Student: The target is an outer membrane surface antigen from Burkholderiaceae: MSRMPRTLHTLSALGAALFVTIGMGSAHAANLGFLNNTPMSFMNQADYNSLQNAVRDAVEHKADGESTSWSNEGSRNGTRITSTITPSNTQKEGDKTCRDTEVVINAKGQSMTLRPHFCRTGEGAWVFQKQH

The starting minibinder is: MSKKLAKKMYKFAKKVLKDYKIKKAVPQTTPGGADVLVVIVDDGTAFLFLPSLLDSPNSENGKFLFQFDASQIGDPDNEPVLED

Predicted starting complex, target first:
């Protein structure tokens, strides 16, 4: 580096650049523990997206009490994940329609139940609605 | 999950949940390889935010959120949080 015989004002551009600005590493270690006992810990990104689409389709098209089955069959995820999705309690107030949806997720002998509440106005998109 | 993505997701979560008091916001990558943000509010409800919620022009509509009782997951009291 200093092969030149002249005095060269070397830029000490070694700068104390904080290359360790990724503060989420410690959060990763802490967070994995509290999901380990749920089916959600086994799902990959495609599984989450696929299940979300299935829940949306059920909310849009299925009657109250009409159960549908979902699985990640055909996924590159080696873990089988299944779900039963059941809309219920459809209520309409003016132009606003709201529904509950029971989503039971199963993987590796574990089961978890989600109960999202969705509303739409007119023909708009179904979105999460605050309960009470 | 990258710090930048986590901050974007938290900003979105705060907007969607503005009528709730957020108790914890916990970013993580699952063993299955999914990036998620779990937000726990003071009534014990947990919300799961997916990065795909940020990909659409209608991200402000608060797309489908998985919501569930926080007692179904591990103890959140020992988890770090994202702050305002």
């Amino acid at each position: 580096m200093s092969r030149m015989p002249r005095t060269l004002h070397t830029l000490s551009a070694l700068g104390a650049a904080l290359f360790v600005t990724i503060g989420m590493g410690s959060a990763h270690a802490a967070n994995l523990g509290f999901l380990n006992n749920t089916p959600m810990s086994f799902m990959n990104q495609a599984d989450y997206n696929s299940l979300q689409n299935a829940v949306r389709d059920a909310v849009e098209h299925k009657a109250d009490g009409e159960s549908t089955s979902w699985s990640n069959e055909g996924s590159r995820n080696g873990t089988r994940i299944t779900s039963t999705i059941t809309p219920s309690n459809t209520q309409k107030e003016g132009d606003k329609t709201c529904r509950d949806t029971e989503v039971v997720i199963n993987a590796k002998g574990q089961s978890m139940t989600l109960r999202p509440h969705f509303c739409r106005t007119g023909e708009g998109a179904w979105v999460f609605q605050k309960q009470h | 999950m990258s710090k930048k993505l986590a901050k974007k997701m938290y900003k979105f979560a705060k907007k969607v949940l503005k009528d709730y008091k957020i108790k914890k916001a916990v970013p993580q990558t699952t063993p299955g390889g999914a990036d998620v943000l779990v937000v726990i509010v003071d009534d014990g409800t947990a919300f799961l935010f997916l990065p795909s919620l940020l990909d659409s022009p209608n991200s402000e509509n608060g797309k489908f959120l998985f919501q569930f009782d926080a007692s179904q997951i591990g103890d959140p009291d020992n988890e770090p949080v994202l702050e305002d």

Where do they meet?

Tutor: Binder Phe64, Phe66 and Phe68 lie along a largely hydrophobic surface that includes target Leu51, Val55, Leu114 and Trp126. Other binder residues cover target Phe34, Tyr48 and Phe128. All structures and binding effects here are computed predictions, not measurements.

Student: What about mutating binder valine 36 to asparagine and glutamine 72 to asparagine?

Tutor: Val36 touches target Tyr48, while Gln72 meets target Met112 and hydrogen-bonds to the target's Thr113 backbone. The pair is predicted to impair binding. Neither asparagine holds a contact, perhaps because the first is too polar and the second too short.

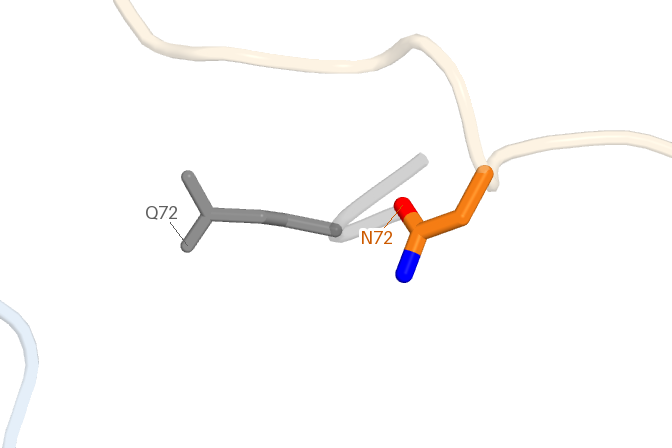
Glutamine 72 to asparagine is overlaid with the old side chain gray and the new orange; target residues, blue elsewhere, are too distant to appear. Throughout, dashed lines are the polar contacts of just the one model drawn; the description keeps to bonds found in a majority of the models.

Student: And leucine 17 to arginine with glycine 33 to serine?

Tutor: The originals graze target Phe128 and Met43, respectively. This variant is inferior by the score. Arg17 makes only glancing contacts and Ser33 no lasting ones. The binder shifts, and the cost may lie elsewhere, as its Tyr20 leaves target Phe128 and its Gln28 leaves target Phe34.

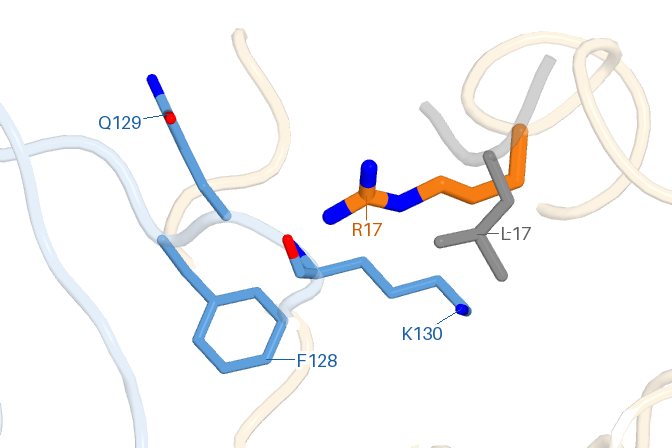
Leucine 17 to arginine is shown beside target Phe128, Gln129 and Lys130.

Student: What of tyrosine 20 to asparagine and phenylalanine 64 to valine?

Tutor: Tyr20 rests on target Phe128 and Lys130. Phe64 nestles among target Gln52, Val55, Arg56, Val59, Phe118 and Trp126. The predicted effect is neutral. Asn20 keeps target Lys130, and Val64 moves to target Phe128. New packing of binder Thr45 and Phe47 against target Lys130 may compensate for the vacated pocket. The parent sequence, our best so far, stays unchanged.

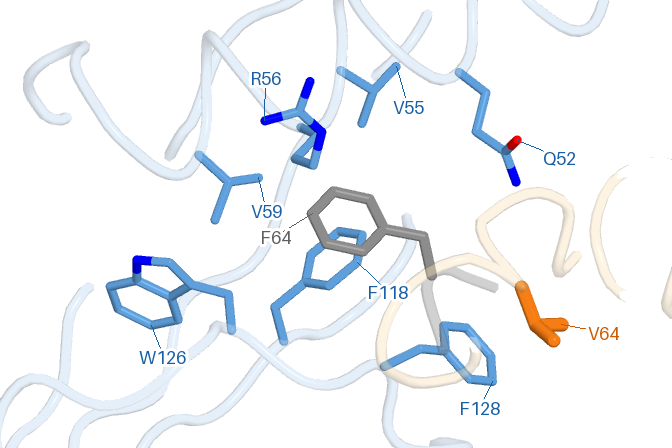
Phenylalanine 64 to valine appears with target Gln52, Val55, Trp126 and Phe128.

Student: Suppose we change lysine 3 to glutamate, phenylalanines 64 and 68 to tyrosine, and aspartate 75 to glutamate?

Tutor: Lys3 touches target Met24, Phe64 fills its pocket, Phe68 covers target Met40, Met112 and Leu114, and Asp75 brushes target Phe34. The predicted effect is negative. Neither glutamate holds a contact, Tyr64 moves to target Phe128, and Tyr68 loses both methionines. Hydroxyls may suit these greasy surfaces poorly.

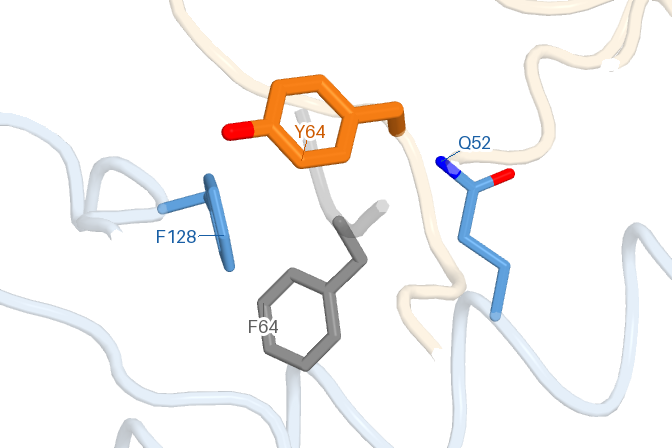
Phenylalanine 64 to tyrosine is overlaid near target Gln52 and Phe128.

Student: How about glutamine 28 to glutamate, serine 52 to threonine, serine 56 to glutamate and phenylalanine 64 to serine?

Tutor: Gln28 lies against target Phe34, Ser52 hydrogen-bonds to target Asn49, Ser56 has no regular partner, and Phe64 is in its pocket. These mutations are predicted to impair binding. Glu28 moves to target Leu32, Thr52 keeps the bond, and Glu56 stays free. Ser64 retains only a backbone bond to target Gln52, so uncompensated loss of packing is a plausible cause.

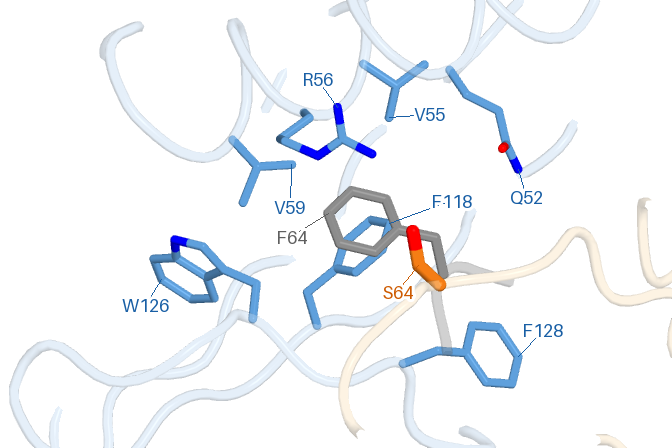
Phenylalanine 64 to serine is drawn with target Gln52, Val55, Phe118 and Trp126.

Student: And glutamine 28 to alanine, leucine 48 to valine, phenylalanine 64 to asparagine and proline 80 to isoleucine?

Tutor: Gln28 and Phe64 sit as before, Leu48 touches target Met40 and Tyr48, and Pro80 is off the interface. By the score, this is far inferior. Ala28 meets target Leu32, but Val48 and Asn64 only skim the target. Thinning two hydrophobic patches together probably hurts.

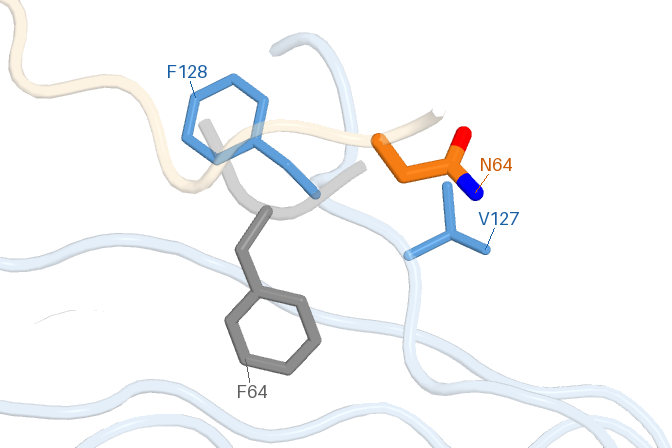
Phenylalanine 64 to asparagine is overlaid beside target Val127 and Phe128.

Student: What about phenylalanine 64 to arginine with glutamate 79 to valine?

Tutor: Phe64 occupies its pocket, and Glu79 leans on target Phe34. The predicted effect is negative. Neither replacement finds a stable partner, and binder Ser52 loses its bond to target Asn49; any of these losses could contribute.

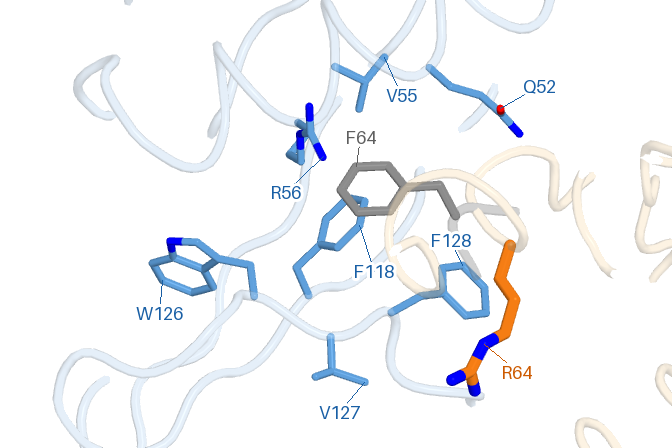
Phenylalanine 64 to arginine appears with target Gln52, Arg56 and Trp126.

Student: And serine 52 to threonine with proline 57 to leucine?

Tutor: Ser52, in a helix, bonds to target Asn49; Pro57, in a loop, has no lasting contact. The pair is predicted to improve binding and enters the parent sequence. Thr52 keeps the bond, and Leu57 stays free. Binder Gln67 gains a bond to the target's Gln131 backbone, while binder Phe64 leaves its pocket for target Phe128. The benefit may be indirect, through altered loop shape.

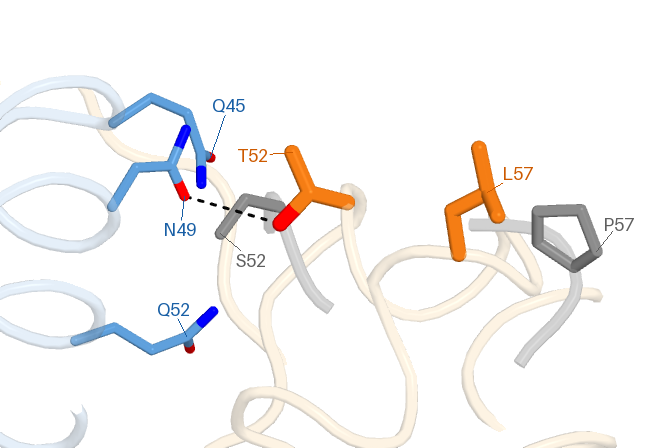
Serine 52 to threonine and proline 57 to leucine are shown with target Gln45, Asn49 and Gln52.

Student: What happens with phenylalanine 66 to methionine and glutamate 79 to leucine?

Tutor: Phe66 now sits among target Met40, Tyr48, Leu51 and Leu114, with Glu79 against target Phe34. The predicted effect is strongly negative. The binder cannot be placed reliably, so its contacts are unknown. The ring may be an anchor that flexible methionine cannot replace, though that mutation is not isolated.

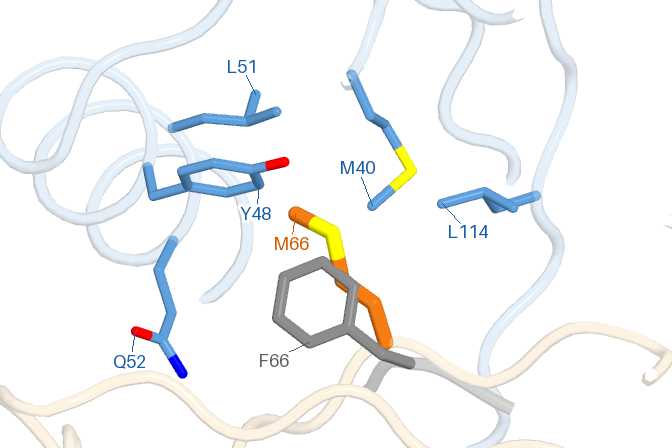
Phenylalanine 66 to methionine is drawn with target Met40, Tyr48, Leu51 and Leu114.

Student: How about valine 36 to phenylalanine, threonine 45 to glutamate, isoleucine 73 to tryptophan and glutamate 79 to valine?

Tutor: Val36 grazes target Leu35 and Tyr48, and Thr45 has no regular partner. Ile73 touches target Phe34 and Leu35, and Glu79 shares that phenylalanine. This variant is far inferior by the score. No trustworthy arrangement emerges; the two large rings might crowd the interface.

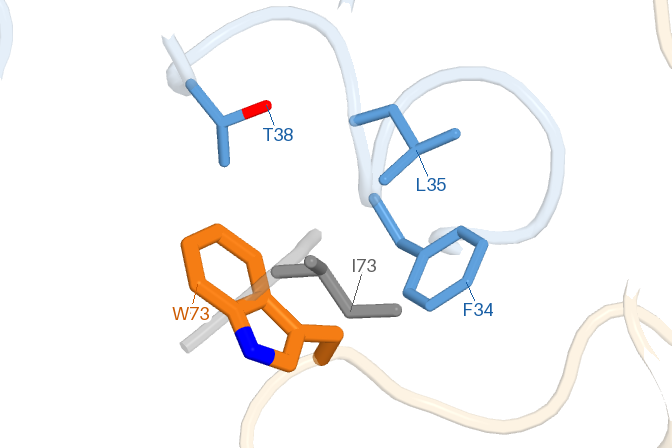
Isoleucine 73 to tryptophan appears with target Phe34, Leu35 and Thr38.

Student: And lysine 3 to leucine, proline 27 to tryptophan, phenylalanine 64 to histidine and proline 76 to tyrosine?

Tutor: The first two lack firm contacts here. Phe64 lies along target Phe128, Gln129 and Lys130, and Pro76 on target Phe34. The set is predicted to impair binding. Trp27 brushes target Phe34, His64 meets target Gln52, and Tyr76 adds target Leu32. Binder Gln67 loses target Gln131, but the contacts offer no clear explanation.

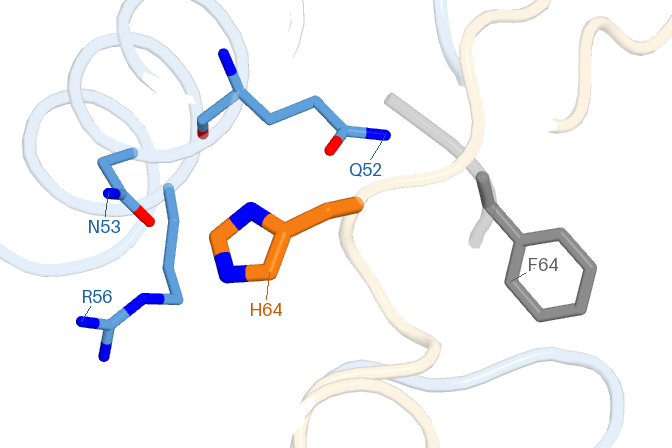
Phenylalanine 64 to histidine is overlaid near target Gln52, Asn53 and Arg56.

Student: What of phenylalanine 47 to leucine, phenylalanine 64 to arginine, serine 71 to glycine and proline 76 to aspartate?

Tutor: Both phenylalanines touch target Lys130, Ser71 is free, and Pro76 meets target Phe34. The predicted effect is large and negative. The binder docks differently, with Arg64 forming a salt bridge to target Glu60 but sitting close to target Arg56. Charge repulsion and the rearrangement may outweigh that bridge.

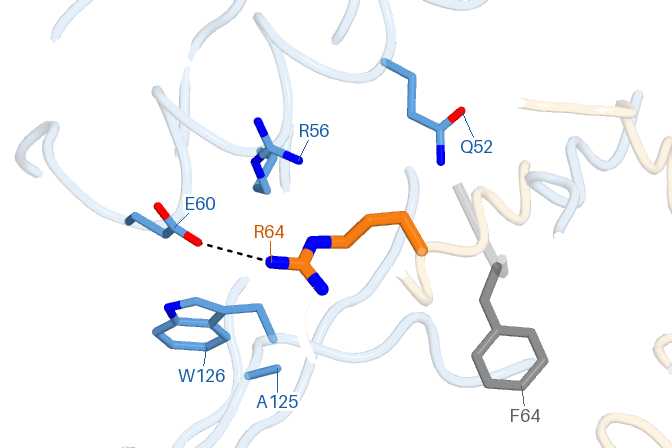
Phenylalanine 64 to arginine is overlaid beside target Gln52, Arg56 and Glu60.

Student: Suppose we change methionine 1 to tryptophan, proline 27 to valine, proline 51 to histidine and proline 80 to glycine?

Tutor: Met1 skims target Ile22 and Pro51 skims target Gln45; the others have no steady partners. Predicted binding is essentially unchanged, and the parent sequence stays. Of the replacements, only His51 even brushes the target, suggesting these positions are peripheral.

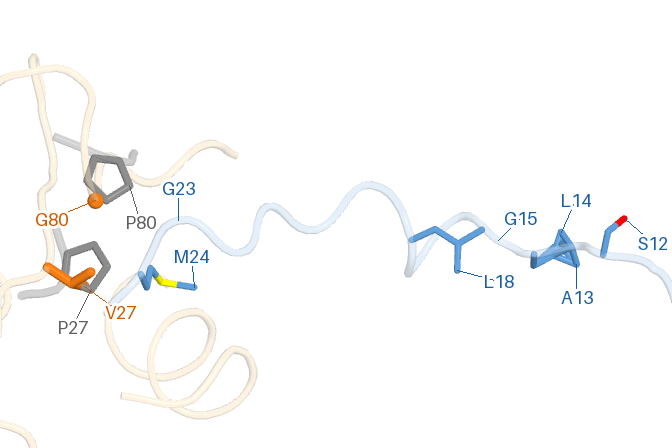
Proline 80 to glycine and proline 27 to valine appear with target Ser12, Leu14, Leu18 and Met24.

Student: And valine 41 to leucine, leucine 50 to phenylalanine, isoleucine 73 to leucine and glycine 74 to glutamate?

Tutor: Val41 has no firm contact, Leu50 touches target Tyr48, and Ile73 covers target Phe34 and Leu35. Gly74 shares a backbone hydrogen bond with target Phe34. The variant is superior by the score and becomes the parent sequence. Leu41 reaches target Lys130, and Phe50 spreads over target Tyr48, Asn49 and Gln52. Leu73 keeps target Phe34, while Glu74 trades the bond for contact with target Asn37. Binder Val16, Leu17 and Tyr20 also settle onto target Phe128. Broader packing probably helps, though no single mutation can be credited.

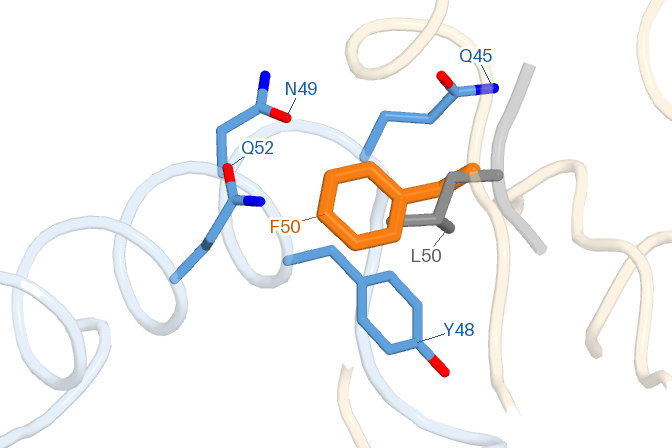
Leucine 50 to phenylalanine is shown with target Gln45, Tyr48, Asn49 and Gln52.

Student: What about isoleucine 40 to valine and leucine 65 to phenylalanine?

Tutor: They currently touch target Phe34 and Phe128, respectively. The pair is predicted to impair binding. The shorter Val40 loses its contact. Phe65 holds target Phe128, but binder Val16, Leu17 and Tyr20 lose it, perhaps displaced by the bulkier ring.

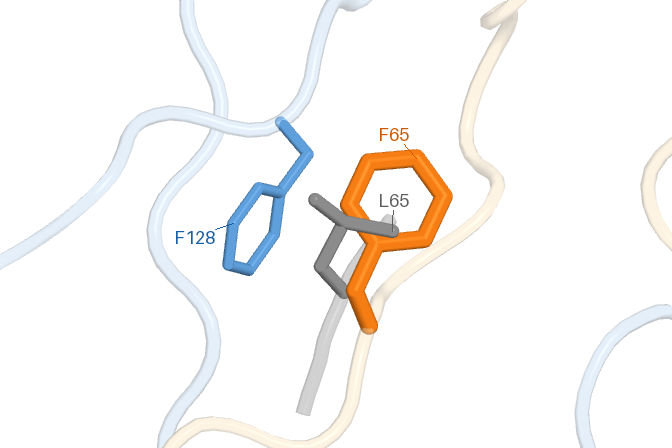
Leucine 65 to phenylalanine is overlaid beside target Phe128.

Student: And glutamine 28 to alanine, glycine 32 to serine, leucine 65 to phenylalanine and glutamate 79 to serine?

Tutor: Gln28 now hydrogen-bonds to target Asn36 and the backbone of target Phe34 and Leu35. Gly32 shares a backbone bond with target Ser41, Leu65 touches target Phe128, and Glu79 is free. The predicted effect is strongly negative. Ala28 meets target Ala30 and Leu32 without those bonds, Ser32 bonds to the target's Met43 backbone instead, and Phe65 stays on target Phe128. Losing the glutamine's network plausibly loosens the grip on this loop.

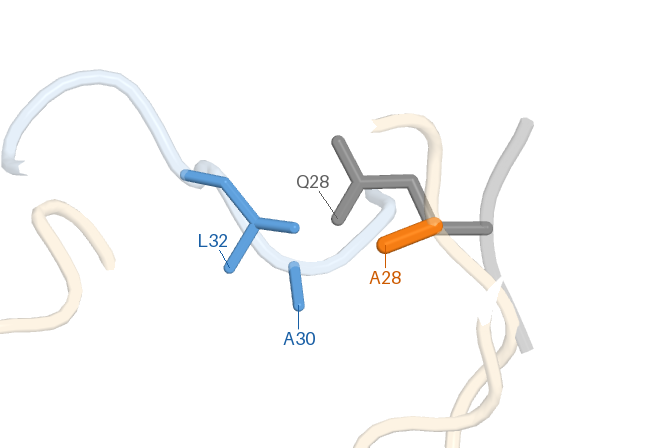
Glutamine 28 to alanine is overlaid near target Ala30 and Leu32.

Student: Which design comes out best?

Tutor: The one with valine 41 to leucine, leucine 50 to phenylalanine, serine 52 to threonine, proline 57 to leucine, isoleucine 73 to leucine and glycine 74 to glutamate. It is far superior to the start by the score, with a confidently predicted interface: MSKKLAKKMYKFAKKVLKDYKIKKAVPQTTPGGADVLVVILDDGTAFLFFPTLLDSLNSENGKFLFQFDASQLEDPDNEPVLED

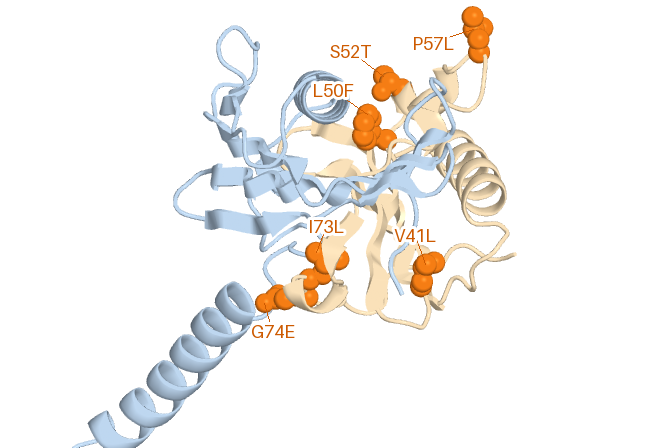
The final complex shows the target in pale blue and the binder in pale orange, with mutated side chains as orange spheres.

Student: So what does this target want?

Tutor: The predictions favor broad hydrophobic coverage: binder Phe66 and Phe68 around target Leu114, binder Val36, Leu48 and Phe50 on target Tyr48, and binder Leu17, Tyr20 and Leu65 around target Phe128. Aliphatic side chains at binder positions 40 and 73 suit target Phe34. Binder Phe64 fits the pocket beside target Trp126, although leaving it is sometimes tolerated. They also favor hydrogen bonds from binder Gln28, Thr52 and Gln72 to the target's Phe34 loop, Asn49 and Thr113.

They disfavor variants with polar or charged residues at binder position 64, shorter side chains at 28, 48 or 72, a ring at 65, or methionine at 66. Because the mutations come in groups, each of these preferences remains an inference.